User: How does this nanobody sit on its target, a bacterial DUF5615 domain-containing protein?

Target: MRILLDECIDRRFAKDIEGHEVLTVPQAGWAGIKNGELLSRAQLQFDTFVTMDRNLAFQQNIRQFTIAVIVLHAATNRLKDLRPLLPKLQLLLSTAPKGQVSSVGLD

Starting design: QVQLQESGGGLVQPGSSLRLSCAASGFTFDKYWMHWVRQAPGKGPEWVSSITADDDVANYATSVKGRFSISRDNPSKTLYLQMNSLRPEDSAVYYCAAENLGRPGRRRGEYDYRGQGTQVTVSS

Folding the sequences together gives this model.
């Protein structure tokens, strides 16, 4: 699958995601583009958008897009706080439905 | 005139190694996300590996992780795939593909450029 990581996510986290093509928003040349336009572009080239923006579903009608959205719930965007989420994220990447928001956090 | 020319394929025994090369010309190689894609007879294209232009992040299909290594040399405009511990199921035509970072509007699995491929056959 093709995975787009939001701008705030440490790009080293992209290296930790196995079995998928992974690109960050800045690597796609889309840094600074607002969420609605970002999703409109991303849905054409990517299967899943991964972000830490918990308000995305309230700001945007995610059902209109052909991309899955996964929200990471971590204390910070630092790599040490993101890496513990990898097992749950890896599992969810294979099942996350397009046009819906799924969440990943520590229990 | 864009060219991607793959080389280094061949007929080898299981467990052997091969190193594929892809020589690029006619575009700004260091701005392109580069991929290896393979296609076995009677099957659709299968993504193998990708490497980013800017920060050398490499990703692999699970079927090749730990056995294959993608790399690039931007000064020589060359992409590589080191294939170790080859298996019969790795037999395919291997294609080098290029994708411009930041270009909107392409669909998934569509590349800006693709080479003609190099045959890899792993046979006991």
């Amino acid at each position: 699958m093709r995975i787009l990581l939001d701008e705030c996510i440490d790009r080293r986290f992209a290296k930790d995601i196995e079995g998928h093509e992974v690109l960050t928003v800045p690597q796609a040349g889309w840094a600074g583009i607002k969420n609605g336009e970002l999703l409109s572009r991303a849905q054409l080239q990517f299967d899943t958008f991964v972000t830490m923006d918990r308000n995305l579903a309230f700001q945007q009608n995610i059902r209109q897009f052909t991309i899955a959205v996964i929200v990471l719930h971590a204390a910070t965007n630092r790599l040490k706080d993101l890496r513990p989420l990898l097992p749950k994220l890896q599992l969810l990447l294979s099942t996350a439905p397009k046009g819906q928001v799924s969440s990943v956090g520590l229990d | 005139q864009v060219q991607l020319q793959e080389s280094g394929g061949g007929l080898v025994q299981p467990g052997s190694s091969l190193r594929l090369s892809c020589a690029a010309s006619g575009f700004t190689f260091d701005k392109y996300w580069m991929h290896w894609v393979r296609q076995a007879p009677g099957k659709g294209p299968e993504w193998v590996s990708s490497i980013t232009a800017d920060d050398d992040v490499a990703n692999y299909a699970t079927s090749v992780k730990g056995r294959f290594s993608i790399s690039r040399d931007n000064p020589s405009k060359t992409l590589y795939l080191q294939m170790n511990s080859l298996r019969p199921e790795d037999s395919a035509v291997y294609y080098c593909a290029a994708e411009n970072l930041g270009r909107p509007g392409r669909r998934r699995g569509e590349y800006d450029y693709r080479g003609q491929g190099t045959q890899v056959t792993v046979s006991s």

Reply: Every structure and outcome here is computed, not measured. Numbering runs sequentially along each chain, without an antibody scheme.

Binder Trp33, His35 and Trp47 gather around target Glu21, on a strand, while binder Glu99 pairs with target Arg2. In CDR3, Arg108 forms a salt bridge with target Asp47 and hydrogen-bonds to the nearby backbone.

User: What do p.Asp55Leu, p.Val57Trp and p.Arg108Leu do?

Reply: Besides Arg108's network, these affect Asp55, paired with target Arg11, and Val57, against target Ala14 and Lys15. The modelled interface deteriorates sharply. No reliable pose emerges, perhaps because hydrophobic side chains cannot replace the salt bridges.

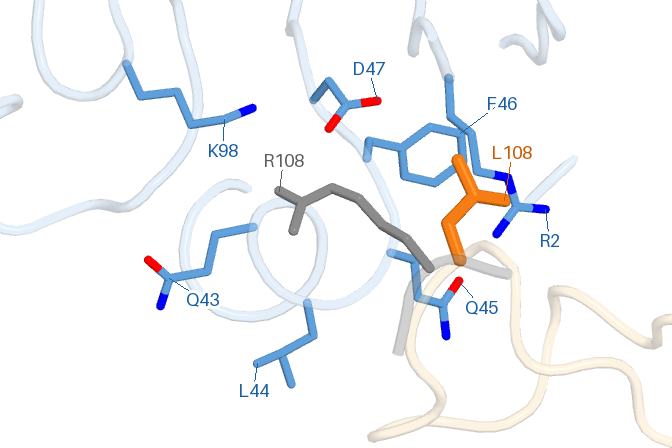
Here p.Arg108Leu is overlaid on the earlier pose, old side chain gray, new orange, and target residues including Asp47 blue. Only one of the repeated predictions is pictured each time, with dashes for its possible hydrogen bonds; the discussion ignores those that don't recur across predictions.

User: And p.Gly105Arg?

Reply: Gly105, in CDR3, has no lasting target contact. The swap is predicted to stabilize the complex and is kept. Arg105 finds no steady partner either, but binder Leu101 and Arg107 gain backbone hydrogen bonds to target Trp30 and Gln45, while binder Arg108 loses some bonds. The loop may settle differently.

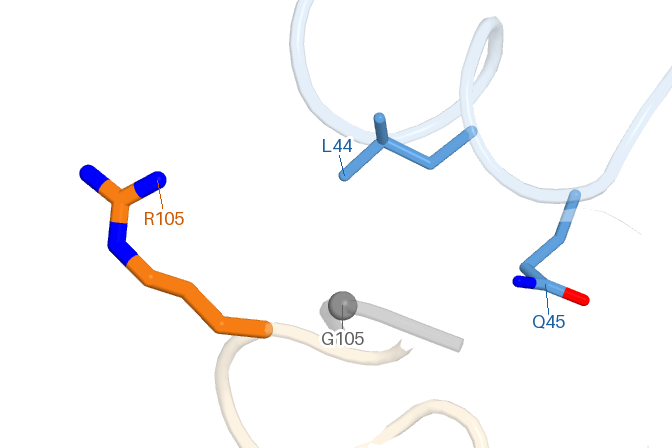
The swap p.Gly105Arg appears with target Leu44 and Gln45.

User: What about adding p.Thr52Leu?

Reply: Thr52, in CDR2, rests on target Leu23 and Gln27. The modelled interface deteriorates greatly. The binder cannot be placed reliably, and the contacts do not explain why.

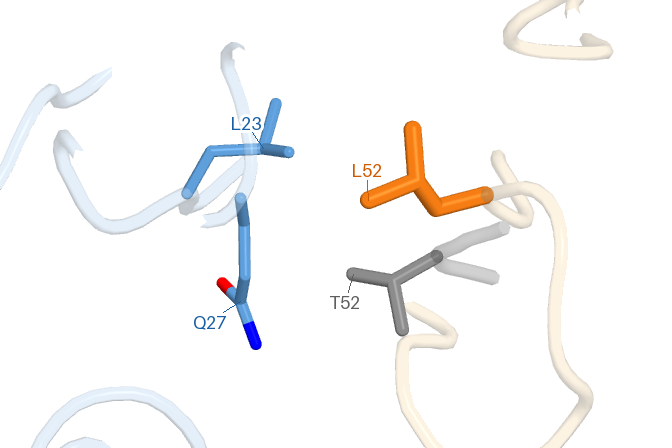
Target Leu23 and Gln27 accompany p.Thr52Leu.

User: And p.Thr52Leu with p.Asn100Glu?

Reply: Thr52 again starts against target Leu23 and Gln27; CDR3's Asn100 has no steady partner. The modelled interface improves, and both swaps carry forward. Leu52 keeps those contacts, and Glu100 grazes target Gln45. Since Leu52 alone fares badly, Glu100 appears to make the difference, though its faint contact does not explain how.

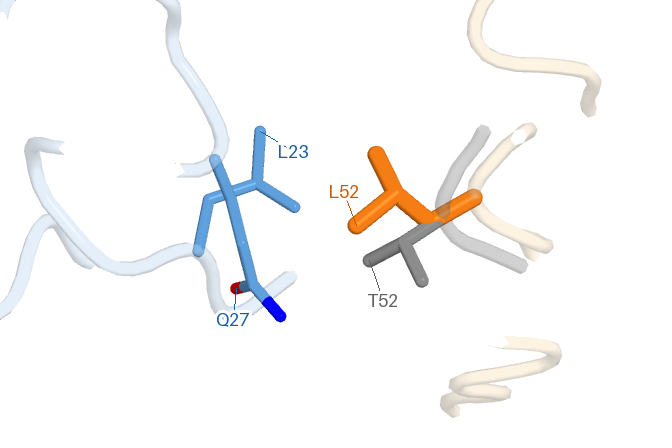
This design's p.Thr52Leu is shown with target Leu23 and Gln27.

User: How about p.Ala53Gly, p.Asp55Asn and p.Arg106Ala?

Reply: In CDR2, Ala53 has no steady partner and Asp55 bonds to target Arg11 and Gln27; CDR3's Arg106 brushes target Leu44. This combination is predicted to stabilize the complex, becoming the best design so far. None of the new residues holds a contact, but binder Trp33 gains packing on target Arg2 and Phe46, and binder Glu100 a backbone hydrogen bond to target Gln45. The benefit seems indirect and cannot be assigned to one swap.

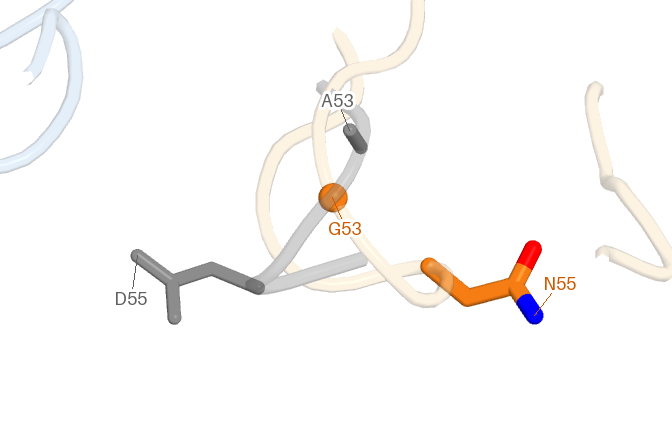
The old binder overlays the new pose at p.Asp55Asn and p.Ala53Gly.

User: What follows from p.His35Gln, p.Leu101Pro and p.Gly102Tyr?

Reply: CDR1's His35 hydrogen-bonds to target Glu21. In CDR3, Leu101 nestles against target Leu23, Ala28 and Phe46, and Gly102 makes a backbone bond to target Gln45. The modelled interface deteriorates severely, leaving no dependable pose. Proline and bulky tyrosine may distort the loop.

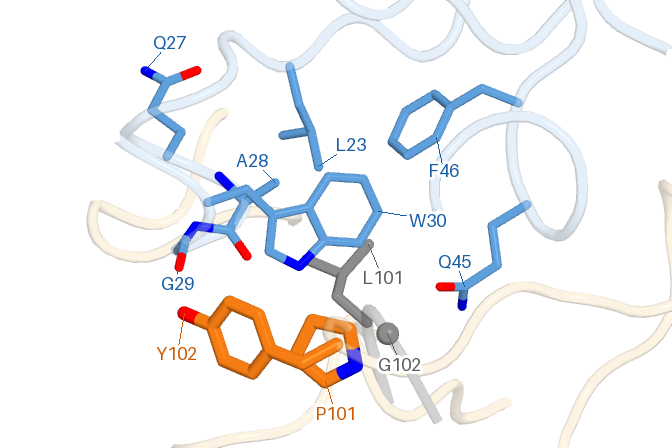
On the earlier pose, p.Gly102Tyr and p.Leu101Pro appear with target Leu23, Gln45 and Phe46.

User: And p.Ser50Asn, p.Gly102Ala and p.Arg103Phe?

Reply: Ser50, in CDR2, hydrogen-bonds to target Glu21; Gly102 bonds to target Gln45, which Arg103 grazes. These swaps are predicted to destabilize the complex greatly. Placement becomes uncertain, possibly because positions 50 and 102 have little spare room.

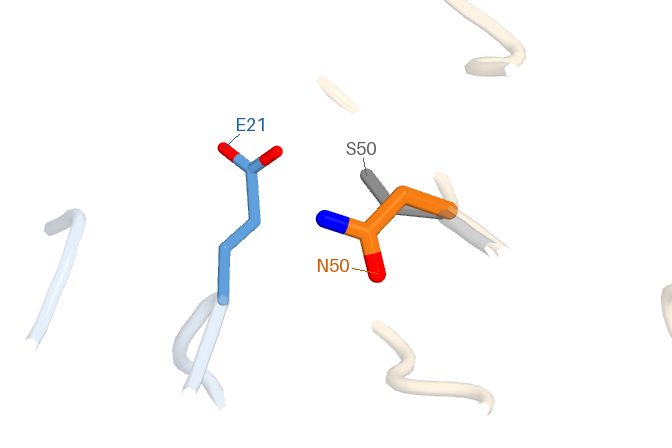
Target Glu21 is drawn with p.Ser50Asn on the earlier pose.

User: What about p.Arg105Pro with p.Arg108Ala?

Reply: Arg105 now lies against target Gln45. Arg108 engages target Asp47 and the backbone of Gln43, Phe46 and Thr66. The modelled interface deteriorates. Pro105 only skims the target and Ala108 loses steady contact, plausibly because alanine lacks arginine's reach and charge.

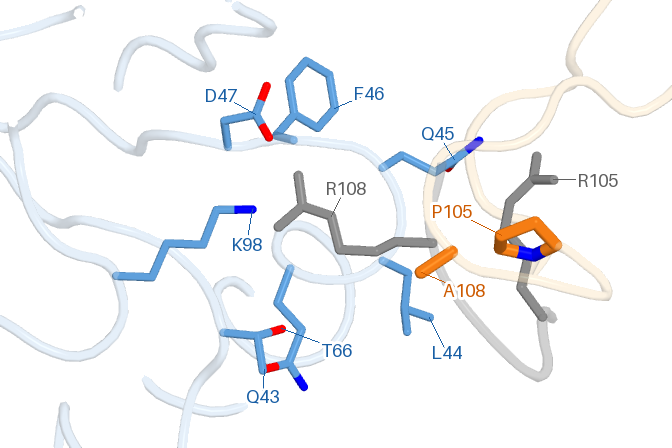
Both p.Arg108Ala and p.Arg105Pro appear with target Leu44, Gln45 and Asp47.

User: And p.Leu52Ser, p.Val57Thr and p.Arg108Ala?

Reply: Leu52 and Val57 cover target Leu23 and Gln27, while Arg108 holds target Asp47. The modelled interface deteriorates steeply, with no convincing pose. Hydrophobic cover and a charged anchor are probably lost together.

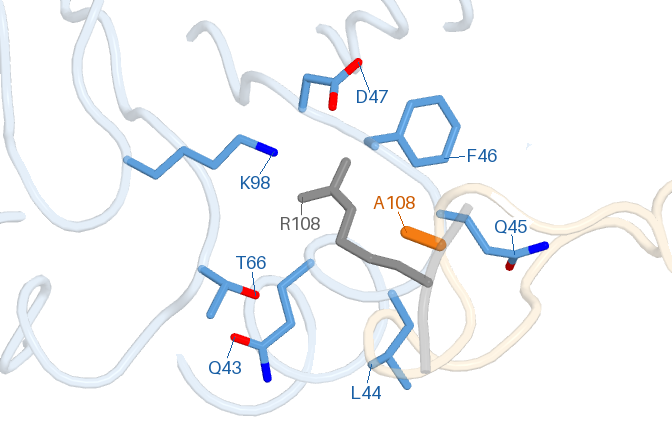
The earlier pose carries p.Arg108Ala beside target Phe46 and Asp47.

User: How do p.Leu52Thr, p.Val57Thr and p.Arg105Ile fare?

Reply: Leu52 and Val57 cover that same patch, and Arg105 meets target Gln45. The set is predicted to destabilize the complex strongly. Thr52 retains target Leu23, Thr57 hydrogen-bonds to target Gln27, and Ile105 has no steady partner. The new bond may not repay the lost packing.

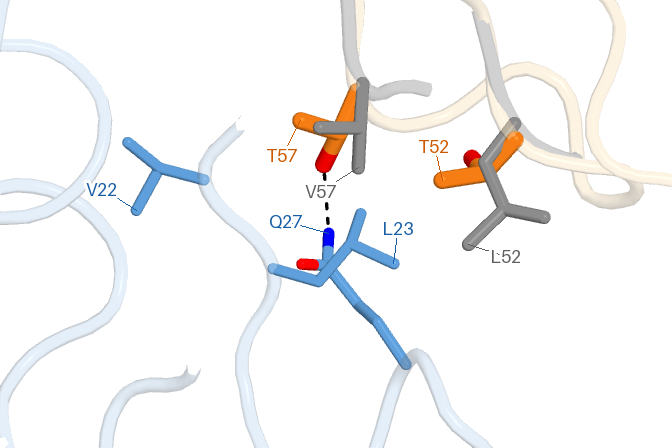
Target Leu23 and Gln27 accompany p.Val57Thr and p.Leu52Thr.

User: What of p.Arg103Asn, p.Arg108Asn and p.Gly109Glu?

Reply: Arg103 and Gly109 brush target Gln45 and Leu44 respectively, and Arg108 pairs with target Asp47. The modelled interface deteriorates drastically. No trustworthy pose remains; a more negative CDR3 may sit poorly near that aspartate.

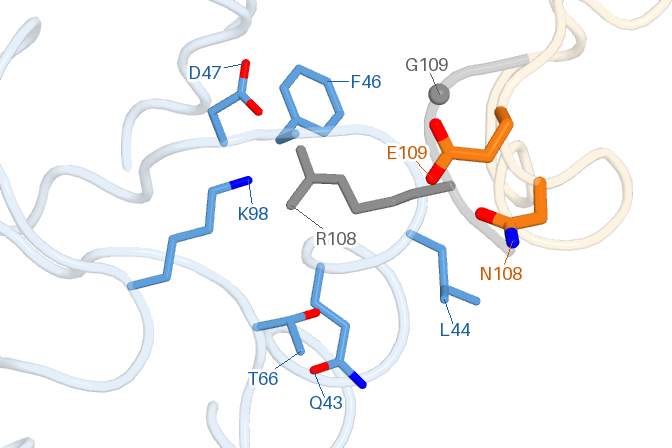
Overlaid on the earlier pose are p.Arg108Asn and p.Gly109Glu, with target Leu44 and Asp47.

User: And p.Val57Phe alone?

Reply: Val57 touches target Leu23 and Gln27. Predicted stability is essentially unchanged, so valine stays. Phe57 additionally reaches target Ala14, Lys15 and Val22, while binder Ser50 loses packing on target Glu21. Gains and losses may cancel.

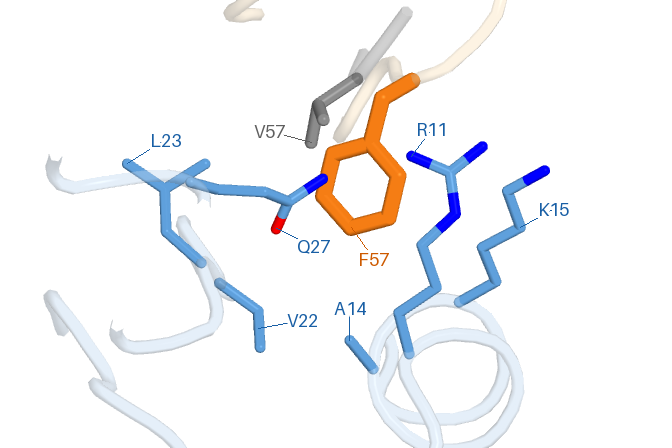
The swap p.Val57Phe appears with target Ala14, Lys15, Leu23 and Gln27.

User: What about p.Leu52Ile, p.Val57Gln and p.Arg108Ala?

Reply: The old residues cover target Leu23 and Gln27 and pair with target Asp47. The modelled interface deteriorates heavily. Ile52 keeps target Leu23, Gln57 hydrogen-bonds to target Val22 and Gln27, and Ala108 merely grazes target Leu44. The added bonds apparently cannot offset the lost packing and salt bridge.

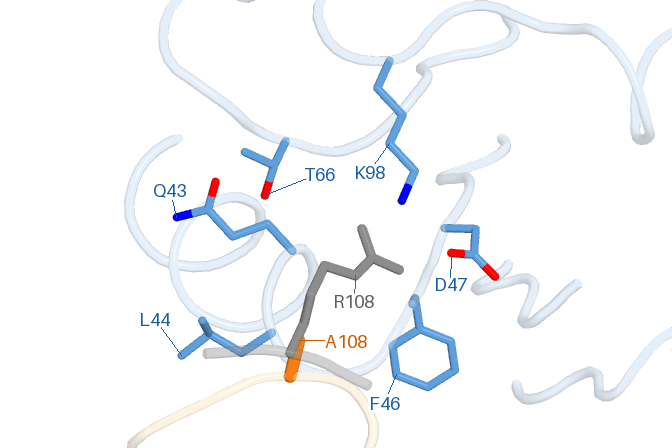
Target Leu44 and Asp47 are drawn with p.Arg108Ala.

User: And p.Ser50Arg with p.Leu52His?

Reply: Ser50 bonds to target Glu21, and Leu52 leans on target Leu23 and Gln27. The pair is predicted to destabilize the complex severely. No clear pose forms; arginine may be too large here despite complementing the glutamate's charge.

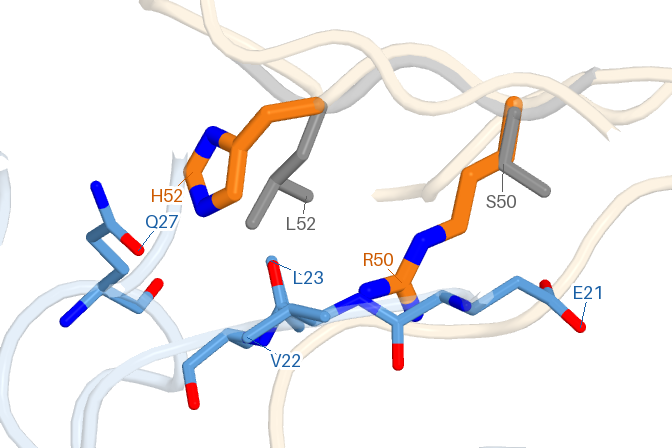
On the earlier pose, p.Ser50Arg and p.Leu52His appear with target Glu21 and Leu23.

User: What happens with p.Glu99Ile and p.Arg108Ala?

Reply: Glu99 bonds to target Arg2 and Gln45, and Arg108 to target Asp47. The modelled interface deteriorates greatly. Ile99 only brushes those partners, and Ala108 makes a backbone bond with target Leu44. Losing both salt bridges is the likely cost.

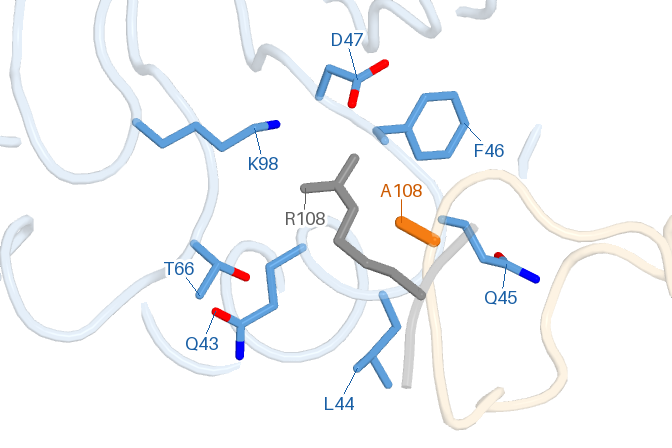
Here p.Arg108Ala is shown with target Leu44, Gln45 and Asp47.

User: And p.Ser50Leu, p.Val57Tyr and p.Arg105Trp?

Reply: Ser50 contacts target Glu21, Val57 target Leu23 and Gln27, and Arg105 target Gln45. Together the swaps are predicted to destabilize the complex sharply. The pose is unresolved, perhaps through crowding and loss of serine's hydrogen bond.

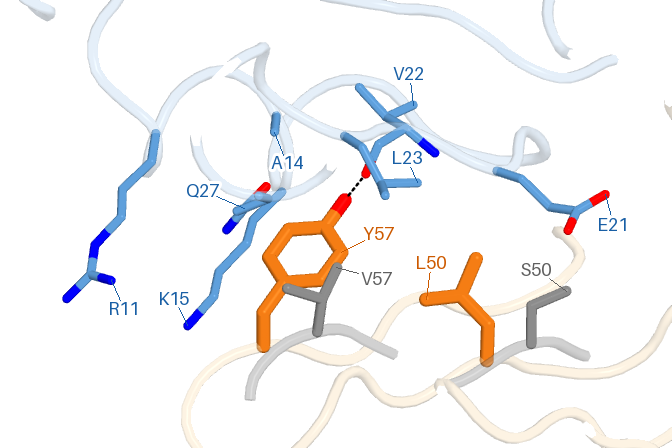
The earlier pose carries p.Val57Tyr and p.Ser50Leu, with target Glu21 and Leu23.

User: How about p.Val57Asp, p.Glu99Ile and p.Tyr111Glu?

Reply: Val57 rests on target Leu23 and Gln27; Glu99 pairs with target Arg2, which CDR3's Tyr111 skims. The modelled interface deteriorates. Asp57 hydrogen-bonds to target Gln27, Ile99 makes only faint contact, and Glu111 has no steady partner. New bonds, including binder Trp47 to target Glu21, may cushion the lost packing and salt bridge.

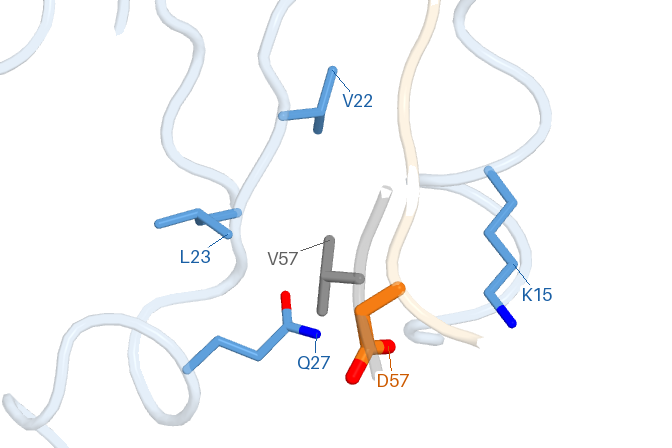
Target Leu23 and Gln27 accompany p.Val57Asp.

User: Which design is best overall, and what does this target want?

Reply: The best combines p.Thr52Leu, p.Ala53Gly, p.Asp55Asn, p.Asn100Glu, p.Gly105Arg and p.Arg106Ala. Its modelled interface is confidently placed and improves greatly on the start.

Final design: QVQLQESGGGLVQPGSSLRLSCAASGFTFDKYWMHWVRQAPGKGPEWVSSILGDNDVANYATSVKGRFSISRDNPSKTLYLQMNSLRPEDSAVYYCAAEELGRPRARRGEYDYRGQGTQVTVSS

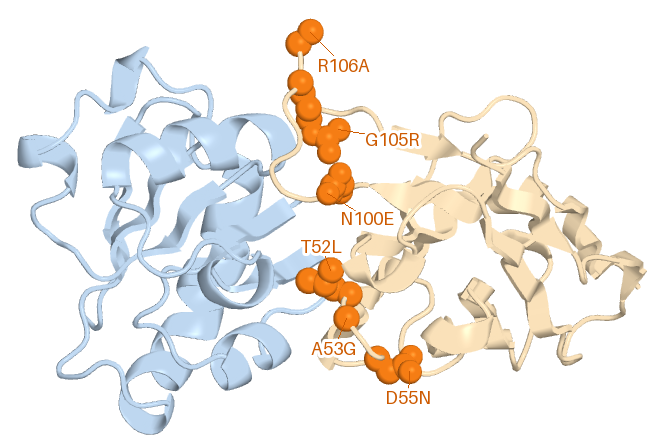
The final complex shows the target pale blue, the binder pale orange and changed side chains as orange spheres.

The predictions favor surrounding target Glu21 with aromatic Trp33 and Trp47 and hydrogen-bonding His35 and small Ser50, while binder Asn59 bonds to the adjacent backbone. They favor hydrophobic cover for target Leu23 from Leu52, Leu101 and valine or phenylalanine at 57, although Leu52 succeeds only alongside Glu100. Binder Glu99 and Arg108 supply opposite charges for target Arg2 and Asp47, while binder Gly102 and Arg105 lie along target Gln45.

They disfavor bulk at binder positions 50 and 102, polar replacements at 57, and removing the charge at 99 or 108. Those warnings come from combined swaps, so each position's share remains uncertain.